Side-chain replacements in an antibody Fv against a DUF433 domain-containing protein

The target is a DUF433 domain-containing protein, modelled with this sequence: MNAVNHDRIVLDPAILAGKPVIRGTRLSVEFIIGLLADGWSEAAIVENYSGMAHDDVLACRRQATTRKE

The starting design is an antibody Fv: VH: EVQLVESGAEVKKPGSSVKVSCKASGGTFSTYSYSWVRQAPGQGLEWMGRIFPIIDSIRYAQKFQGRVTITADESTSTAYMELSSLRSEDTAVYYCARGSHFLDDNYREYWGQGTTVTVSS VL: QSALTQPASVSGSLGQSVTISCTGTSSDVGLLIDVSWYQQHPGKAPNLMIYDSTRASGVSNRFSGSKSGNTASLTISGLQAEDEADYYCSSLSVILGLVFGGGTKLTVL

In silico complex, binder last:
Amino acid sequence: MNAVNHDRIVLDPAILAGKPVIRGTRLSVEFIIGLLADGWSEAAIVENYSGMAHDDVLACRRQATTRKE
Amino acid sequence: EVQLVESGAEVKKPGSSVKVSCKASGGTFSTYSYSWVRQAPGQGLEWMGRIFPIIDSIRYAQKFQGRVTITADESTSTAYMELSSLRSEDTAVYYCARGSHFLDDNYREYWGQGTTVTVSS
Amino acid sequence: QSALTQPASVSGSLGQSVTISCTGTSSDVGLLIDVSWYQQHPGKAPNLMIYDSTRASGVSNRFSGSKSGNTASLTISGLQAEDEADYYCSSLSVILGLVFGGGTKLTVL
């Protein structure tokens, strides 16, 4: 049983200089967290950013939580 | 408790600049987004921009690009908005507002009391 | 200048219902995203009432928000004297950031 964000966040040096991004996209974790802080709902993010799923947004939240601690 | 306390009213001459402060309490300062919204007398609300300090992200409304500078000082828990090249139509009440923690599921906003800026000769 | 259109005023009698509309009128806004509604009494800061059709904490269930196509609506039922205020909608925008409507003055008769 894999954790929700186990395979969804990748570090590829060729993508955004190795910033954490969602697998298969060029969207960084930082960008998604910025949208959430700006009041975007998860549903709105999924609808307006191609290649995003609910579990990808969850993975971004979990990535930010582990860095905080 | 959450409080946003803005600096006092200002009277400015055309061509000068104004810098309004917004001191925030409650929670960790850098983990919230801080927005600036103005309202001219008898007019509607106008979004100017916002800063999200923890990721050093700043966004400006296109109308104000080049005239507005939004900054934050974590050591004093204070956000700032500076508007340059003031004109009479910049006479307004300037509000700061704080959004929710980026990890919160429920959205909340808190607003300052507003700072009146009057631009006259 | 607002890319969201609201009626300048609406009125309703005590105990009745009113609906305030908010329509995207600019291609720069696109479809409405997570529309919020604010109430503002004279001399006060705006107060968030609805975000993405969800009532903000402490807001009476007499206030409800909905969206159909490119128009959002705020409905206030059981009108009370204190509901007399200015009401603003806002939409998130990929391009513009945040956009406010021009505002609607509600008069309670």

All structures and outcomes here come from computed models of the complex, and none is measured. Numbering runs sequentially along each chain. Binder residues are marked VH or VL, and unmarked residues belong to the target.

At the start, VH Ser33, Phe52 and Phe102 gather around Ala37 on a target helix. VH Arg50 forms a salt bridge with Asp38, and VH Asp105 forms another with Arg61. On the adjoining target loop, VL Ile33, Leu92 and Val94 lie against Trp40, while VL Asp34 hydrogen-bonds to Ser41. Each mutant is built on and compared with the best design so far, called the template.

1. VH Arg50Ser comes out behind in the prediction. The arginine rests against Asp38 and pairs with its charge, which a short, neutral serine cannot do. That loss is the likely cause, although the mutant cannot be placed reliably on the target.

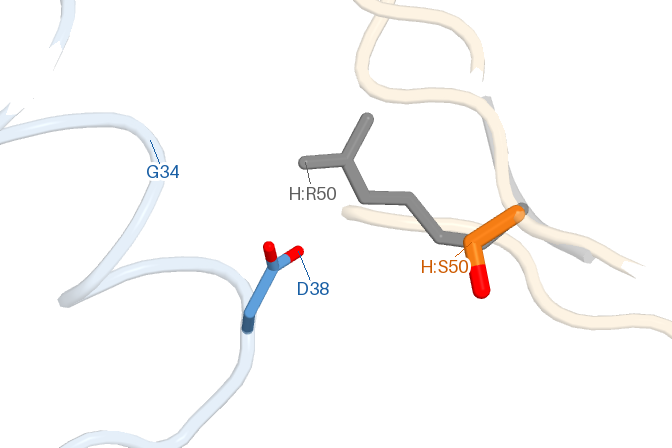
VH Arg50Ser is laid onto the earlier pose, with the old side chain gray, the new one orange, and target Gly34 and Asp38 blue. Throughout, dashed lines are the polar contacts of just the one model drawn; only those that persist from model to model count as bonds in the text.

2. VL Leu31Lys is a far better predicted binder and becomes the template. Leucine has no consistent partner, whereas lysine lies against Glu47, where its positive charge is plausibly welcome. VL Tyr51 also gains hydrogen bonds to the backbone of Gly39 and Ser41, though the salt bridge from VH Asp105 to Arg61 is lost.

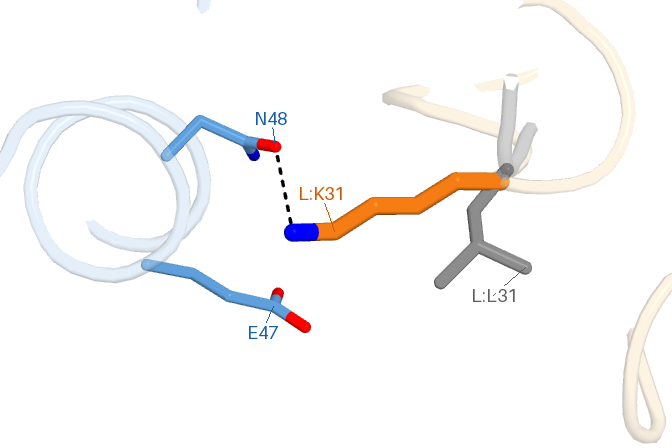
VL Leu31Lys is shown with target Glu47 and Asn48.

3. VL Ser93Phe is disfavored by the calculation. Serine only grazes Trp40, and the ring finds no lasting contact. Elsewhere, VH Arg59 gains a salt bridge to Asp38 while VH Ser33 loses its hydrogen bond there, a mixed exchange that leaves the result unexplained.

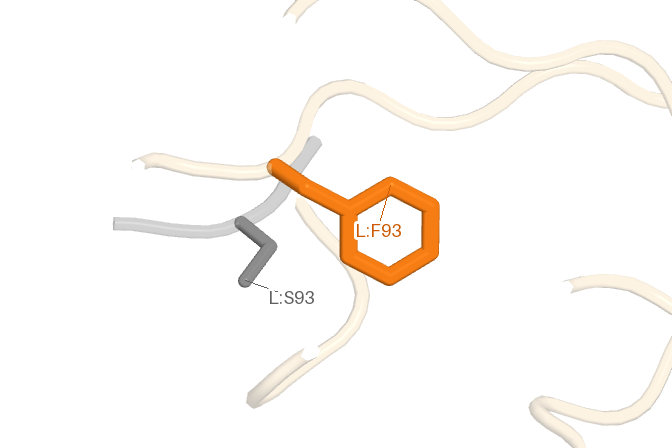
VL Ser93Phe is shown with no target residue near enough to draw.

4. VL Lys31Ser falls far behind in the prediction. The contact with Glu47 disappears, along with the bonds from VL Tyr51 to Gly39 and Ser41. These arrive and leave with the lysine, suggesting that its long, charged side chain helps seat VL on the target loop.

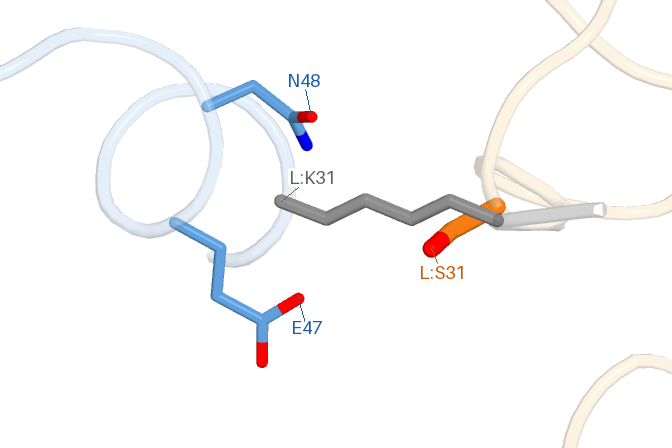
VL Lys31Ser appears beside target Glu47 and Asn48.

5. VH Phe102Glu is about level by the score, so the template stays. The ring's contacts with Ile33, Ala37 and Ala64 give way to a salt bridge with Arg61, and the binder shifts. Lost nonpolar contact and the like charge of nearby Glu42 may cancel the new attraction.

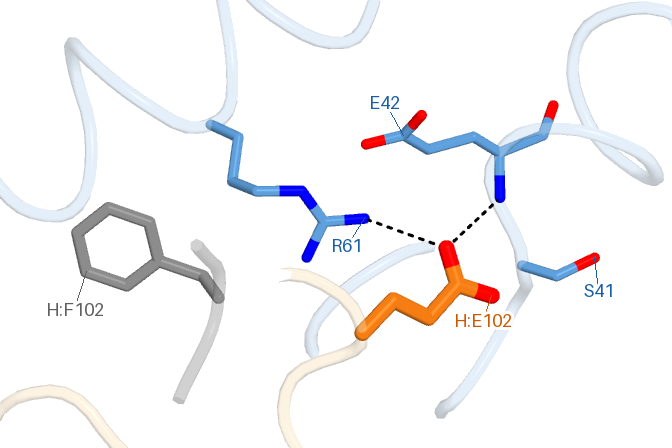
VH Phe102Glu is shown in the new pose with target Ser41, Glu42 and Arg61.

6. VH Phe102Leu is favored by the calculation and carried forward. Leucine keeps the contacts with Ile33 and Ala64 and the backbone hydrogen bond to Arg61, while trading Ala37 for Thr65. VH Ser33 and Arg50 gain hydrogen bonds to the backbone of target Ala37 and Gly34, respectively. Glutamate allows those two bonds too, so leucine's advantage probably lies in its nonpolar fit.

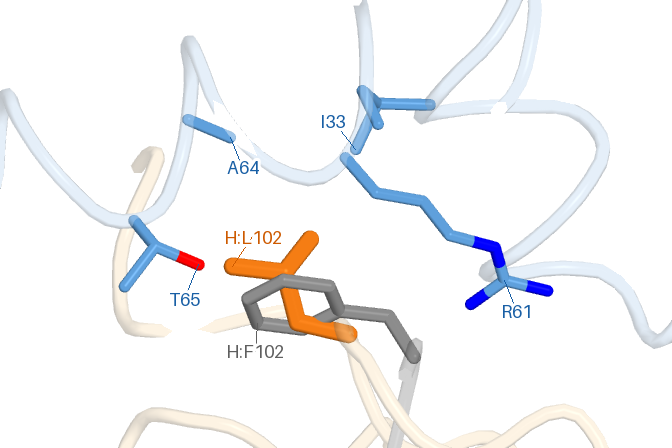
VH Phe102Leu is shown in the new pose with target Ile33, Arg61, Ala64 and Thr65.

7. VH Phe52Leu comes out ahead in the prediction and joins the template. Leucine holds Ala37 but releases Ile33, and VH Ile54 now reaches Thr65. Hydrogen bonds from VH Ser100 and His101 are lost, so the gain may reflect easier seating of a smaller side chain against the helix.

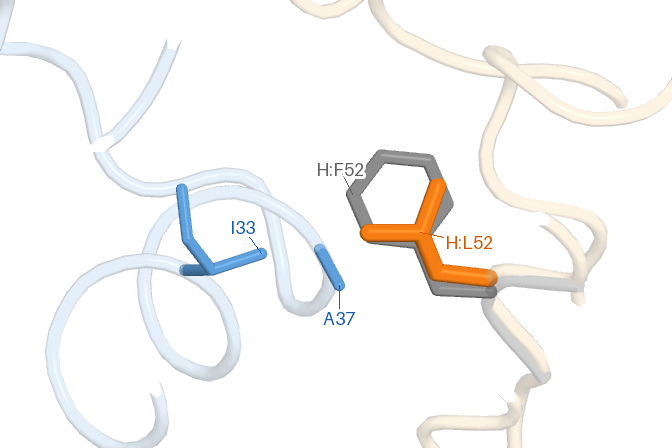
VH Phe52Leu appears with target Ile33 and Ala37.

8. VH Ser57Leu leaves the prediction about unchanged and is not kept. Serine brushes Gly34, whereas leucine lies against Glu30 and Ile33. Added contact need not help, perhaps because some of it here sets a nonpolar group beside a charged one.

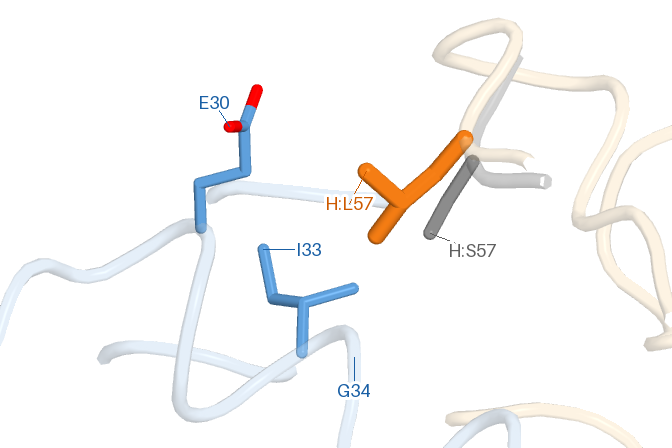
VH Ser57Leu is shown with target Glu30, Ile33 and Gly34.

9. VH Asp104Ser roughly ties with the template in the calculation. Aspartate scarcely reaches Arg61, while the serine's backbone hydrogen-bonds to it. Against that, Lys68 loses its contact with VH Ile54 and its salt bridge with VH Glu74, which may even the balance.

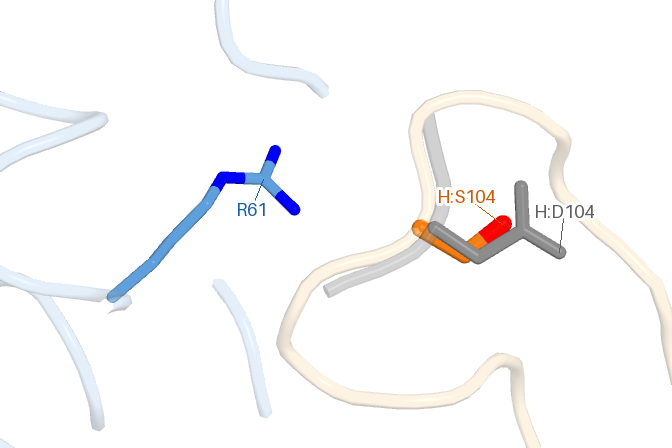
VH Asp104Ser appears beside target Arg61.

10. VH Leu102Tyr is a far poorer predicted binder. Tyrosine touches Ile33, Leu36, Ala37 and Ala64 but gives up Thr65, and VH Ser33 and Arg50 lose their bonds to the helix backbone. Those bonds are also missing in the earlier template with phenylalanine here, suggesting that a bulky ring hinders its neighbors' approach.

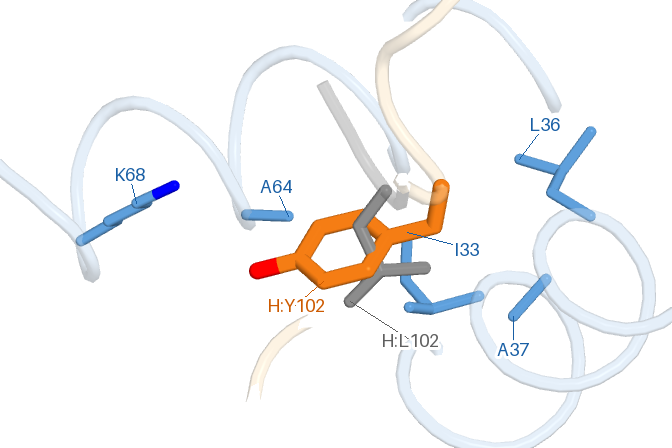
VH Leu102Tyr is shown in the new pose with target Ile33, Leu36, Ala37 and Ala64.

11. VH Ser33Ala makes little difference by the score, and serine stays. Alanine still rests on Ala37 but lacks the hydroxyl that bonds to its backbone. That hydrogen bond alone therefore seems to contribute little.

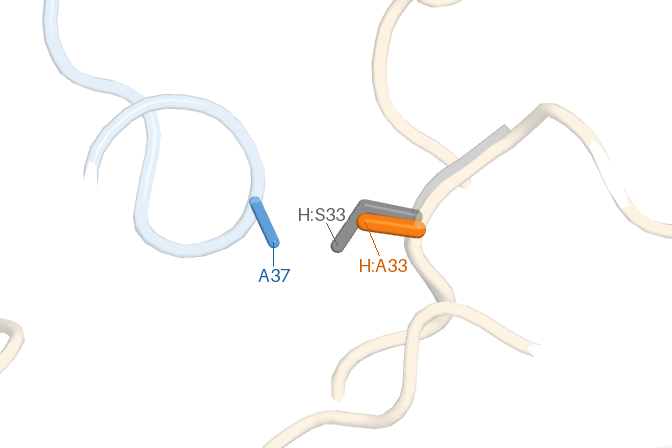
VH Ser33Ala appears beside target Ala37.

12. VH Ile54Leu comes out about even in the prediction. Leucine retains Thr65 but not Lys68, and VH Ile55 parts from Ala64. The two side chains have similar size and chemistry, and the lost contacts appear dispensable.

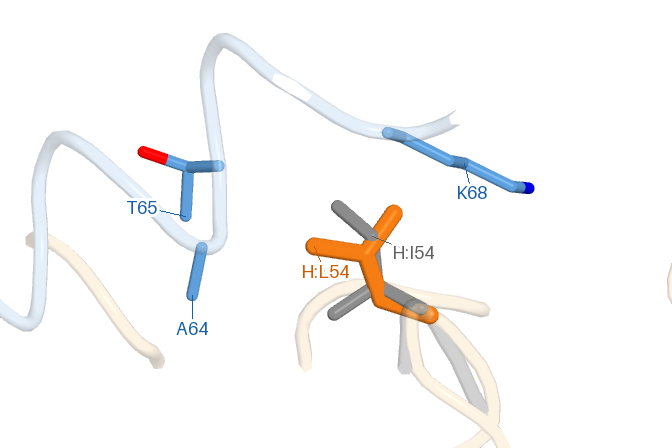
VH Ile54Leu is shown with target Ala64, Thr65 and Lys68.

13. VH Ile54Tyr is neither favored nor disfavored by the calculation, so isoleucine remains. Tyrosine adds a hydrogen bond to the backbone of Thr65, and VH Ser100 and His101 regain their bonds to target Leu36 and Arg61. Losing the contact with Lys68, and that residue's salt bridge to VH Glu74, may offset these gains.

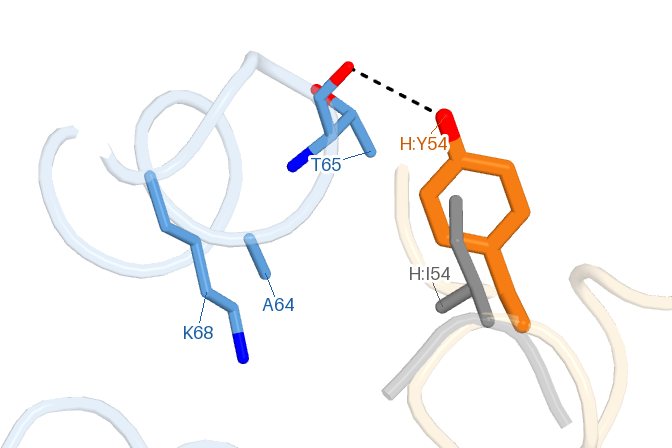
VH Ile54Tyr appears with target Ala64, Thr65 and Lys68.

14. VH Leu103Asp is a comparable predicted binder and is not adopted. Leucine leans on Thr65, whereas aspartate only skims Thr65 and Arg61, forming no salt bridge. VH Ser100 gains a bond to the backbone of Leu36, possibly compensating for the looser contact.

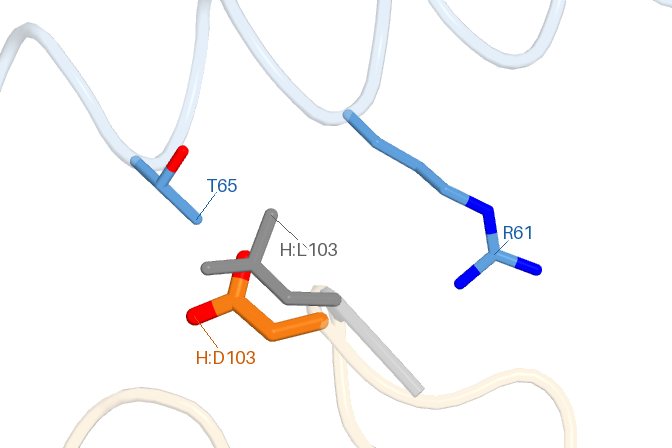
VH Leu103Asp is shown with target Arg61 and Thr65.

15. VL Asp34Tyr is inferior by the score. Aspartate hydrogen-bonds to both the backbone and side chain of Ser41, while tyrosine merely rests against it. VL Tyr51 also loses its bonds to Gly39 and Ser41. A compact carboxylate apparently fits this polar network better than a large ring.

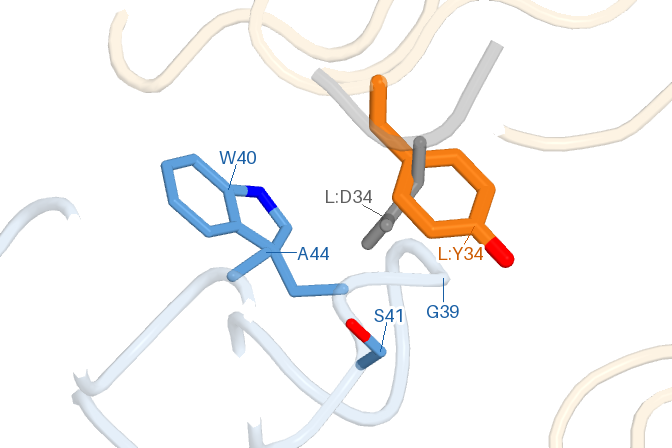
VL Asp34Tyr appears with target Gly39, Trp40, Ser41 and Ala44.

16. VH Leu52Tyr comes out behind in the prediction. Either side chain touches Ala37, but with tyrosine, VH Ser33 loses Ala37 and VH Ile54 loses Thr65. As with phenylalanine here, the ring may hold neighboring residues away from the target.

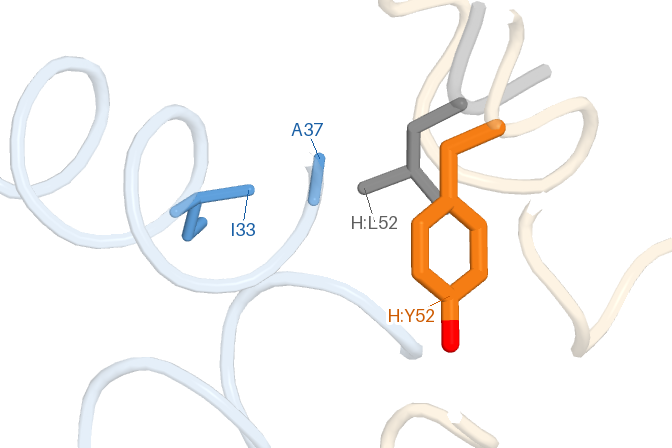
VH Leu52Tyr is shown with target Ile33 and Ala37.

17. VH Leu52Arg is strongly disfavored by the calculation. Arginine still meets Ala37, but the binder moves, separating VH Ile54 from Thr65 and VH Glu74 from Lys68. A long, charged side chain with no salt-bridge partner probably suits this nonpolar patch poorly.

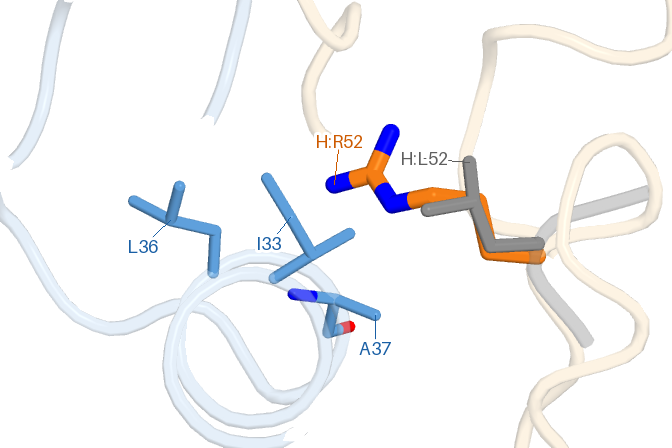
VH Leu52Arg appears with target Ile33, Leu36 and Ala37.

The best design is mutant 7, which combines VL Leu31Lys, VH Phe102Leu and VH Phe52Leu. It is a far better predicted binder than the start, and its interface is modelled with confidence.

Its sequence is: VH: EVQLVESGAEVKKPGSSVKVSCKASGGTFSTYSYSWVRQAPGQGLEWMGRILPIIDSIRYAQKFQGRVTITADESTSTAYMELSSLRSEDTAVYYCARGSHLLDDNYREYWGQGTTVTVSS VL: QSALTQPASVSGSLGQSVTISCTGTSSDVGKLIDVSWYQQHPGKAPNLMIYDSTRASGVSNRFSGSKSGNTASLTISGLQAEDEADYYCSSLSVILGLVFGGGTKLTVL

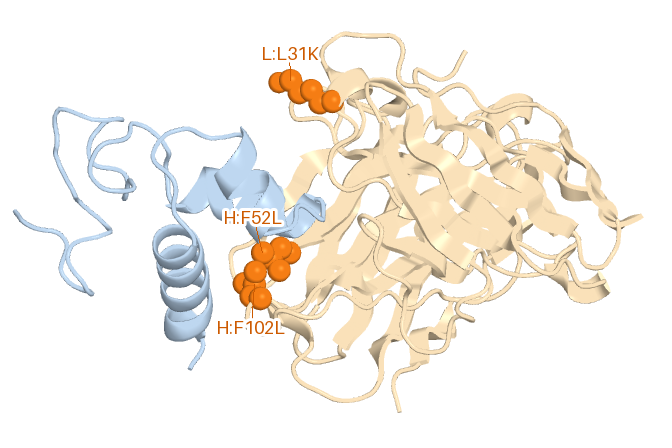
The final complex is shown with the target pale blue, the binder pale orange and the side chains that differ from the start as orange spheres.

On the target's helices, the predictions favor medium-sized nonpolar side chains: VH Leu52 against Ala37, and VH Leu102 against Ile33 and Thr65. Beside them, they favor keeping VH Arg50 paired with Asp38. Around the target loop, they prefer a long, positive VL Lys31 near Glu47 and a compact hydrogen-bond acceptor, VL Asp34, at Ser41. Both accompany the bonds from VL Tyr51 to the loop's backbone. VL Ile33, Leu92 and Val94 cover Trp40 in the model, though no replacement tests them.

The calculations disfavor aromatic rings at VH 52 and 102, arginine at VH 52, tyrosine at VL 34, phenylalanine at VL 93, and shortening VH Arg50 or VL Lys31 to serine. VH 33, 54, 57, 103 and 104 tolerate the replacements tried without predicted gain. Overall, the predictions favor side chains that fit while preserving their neighbors' key interactions over those that simply touch more of the target.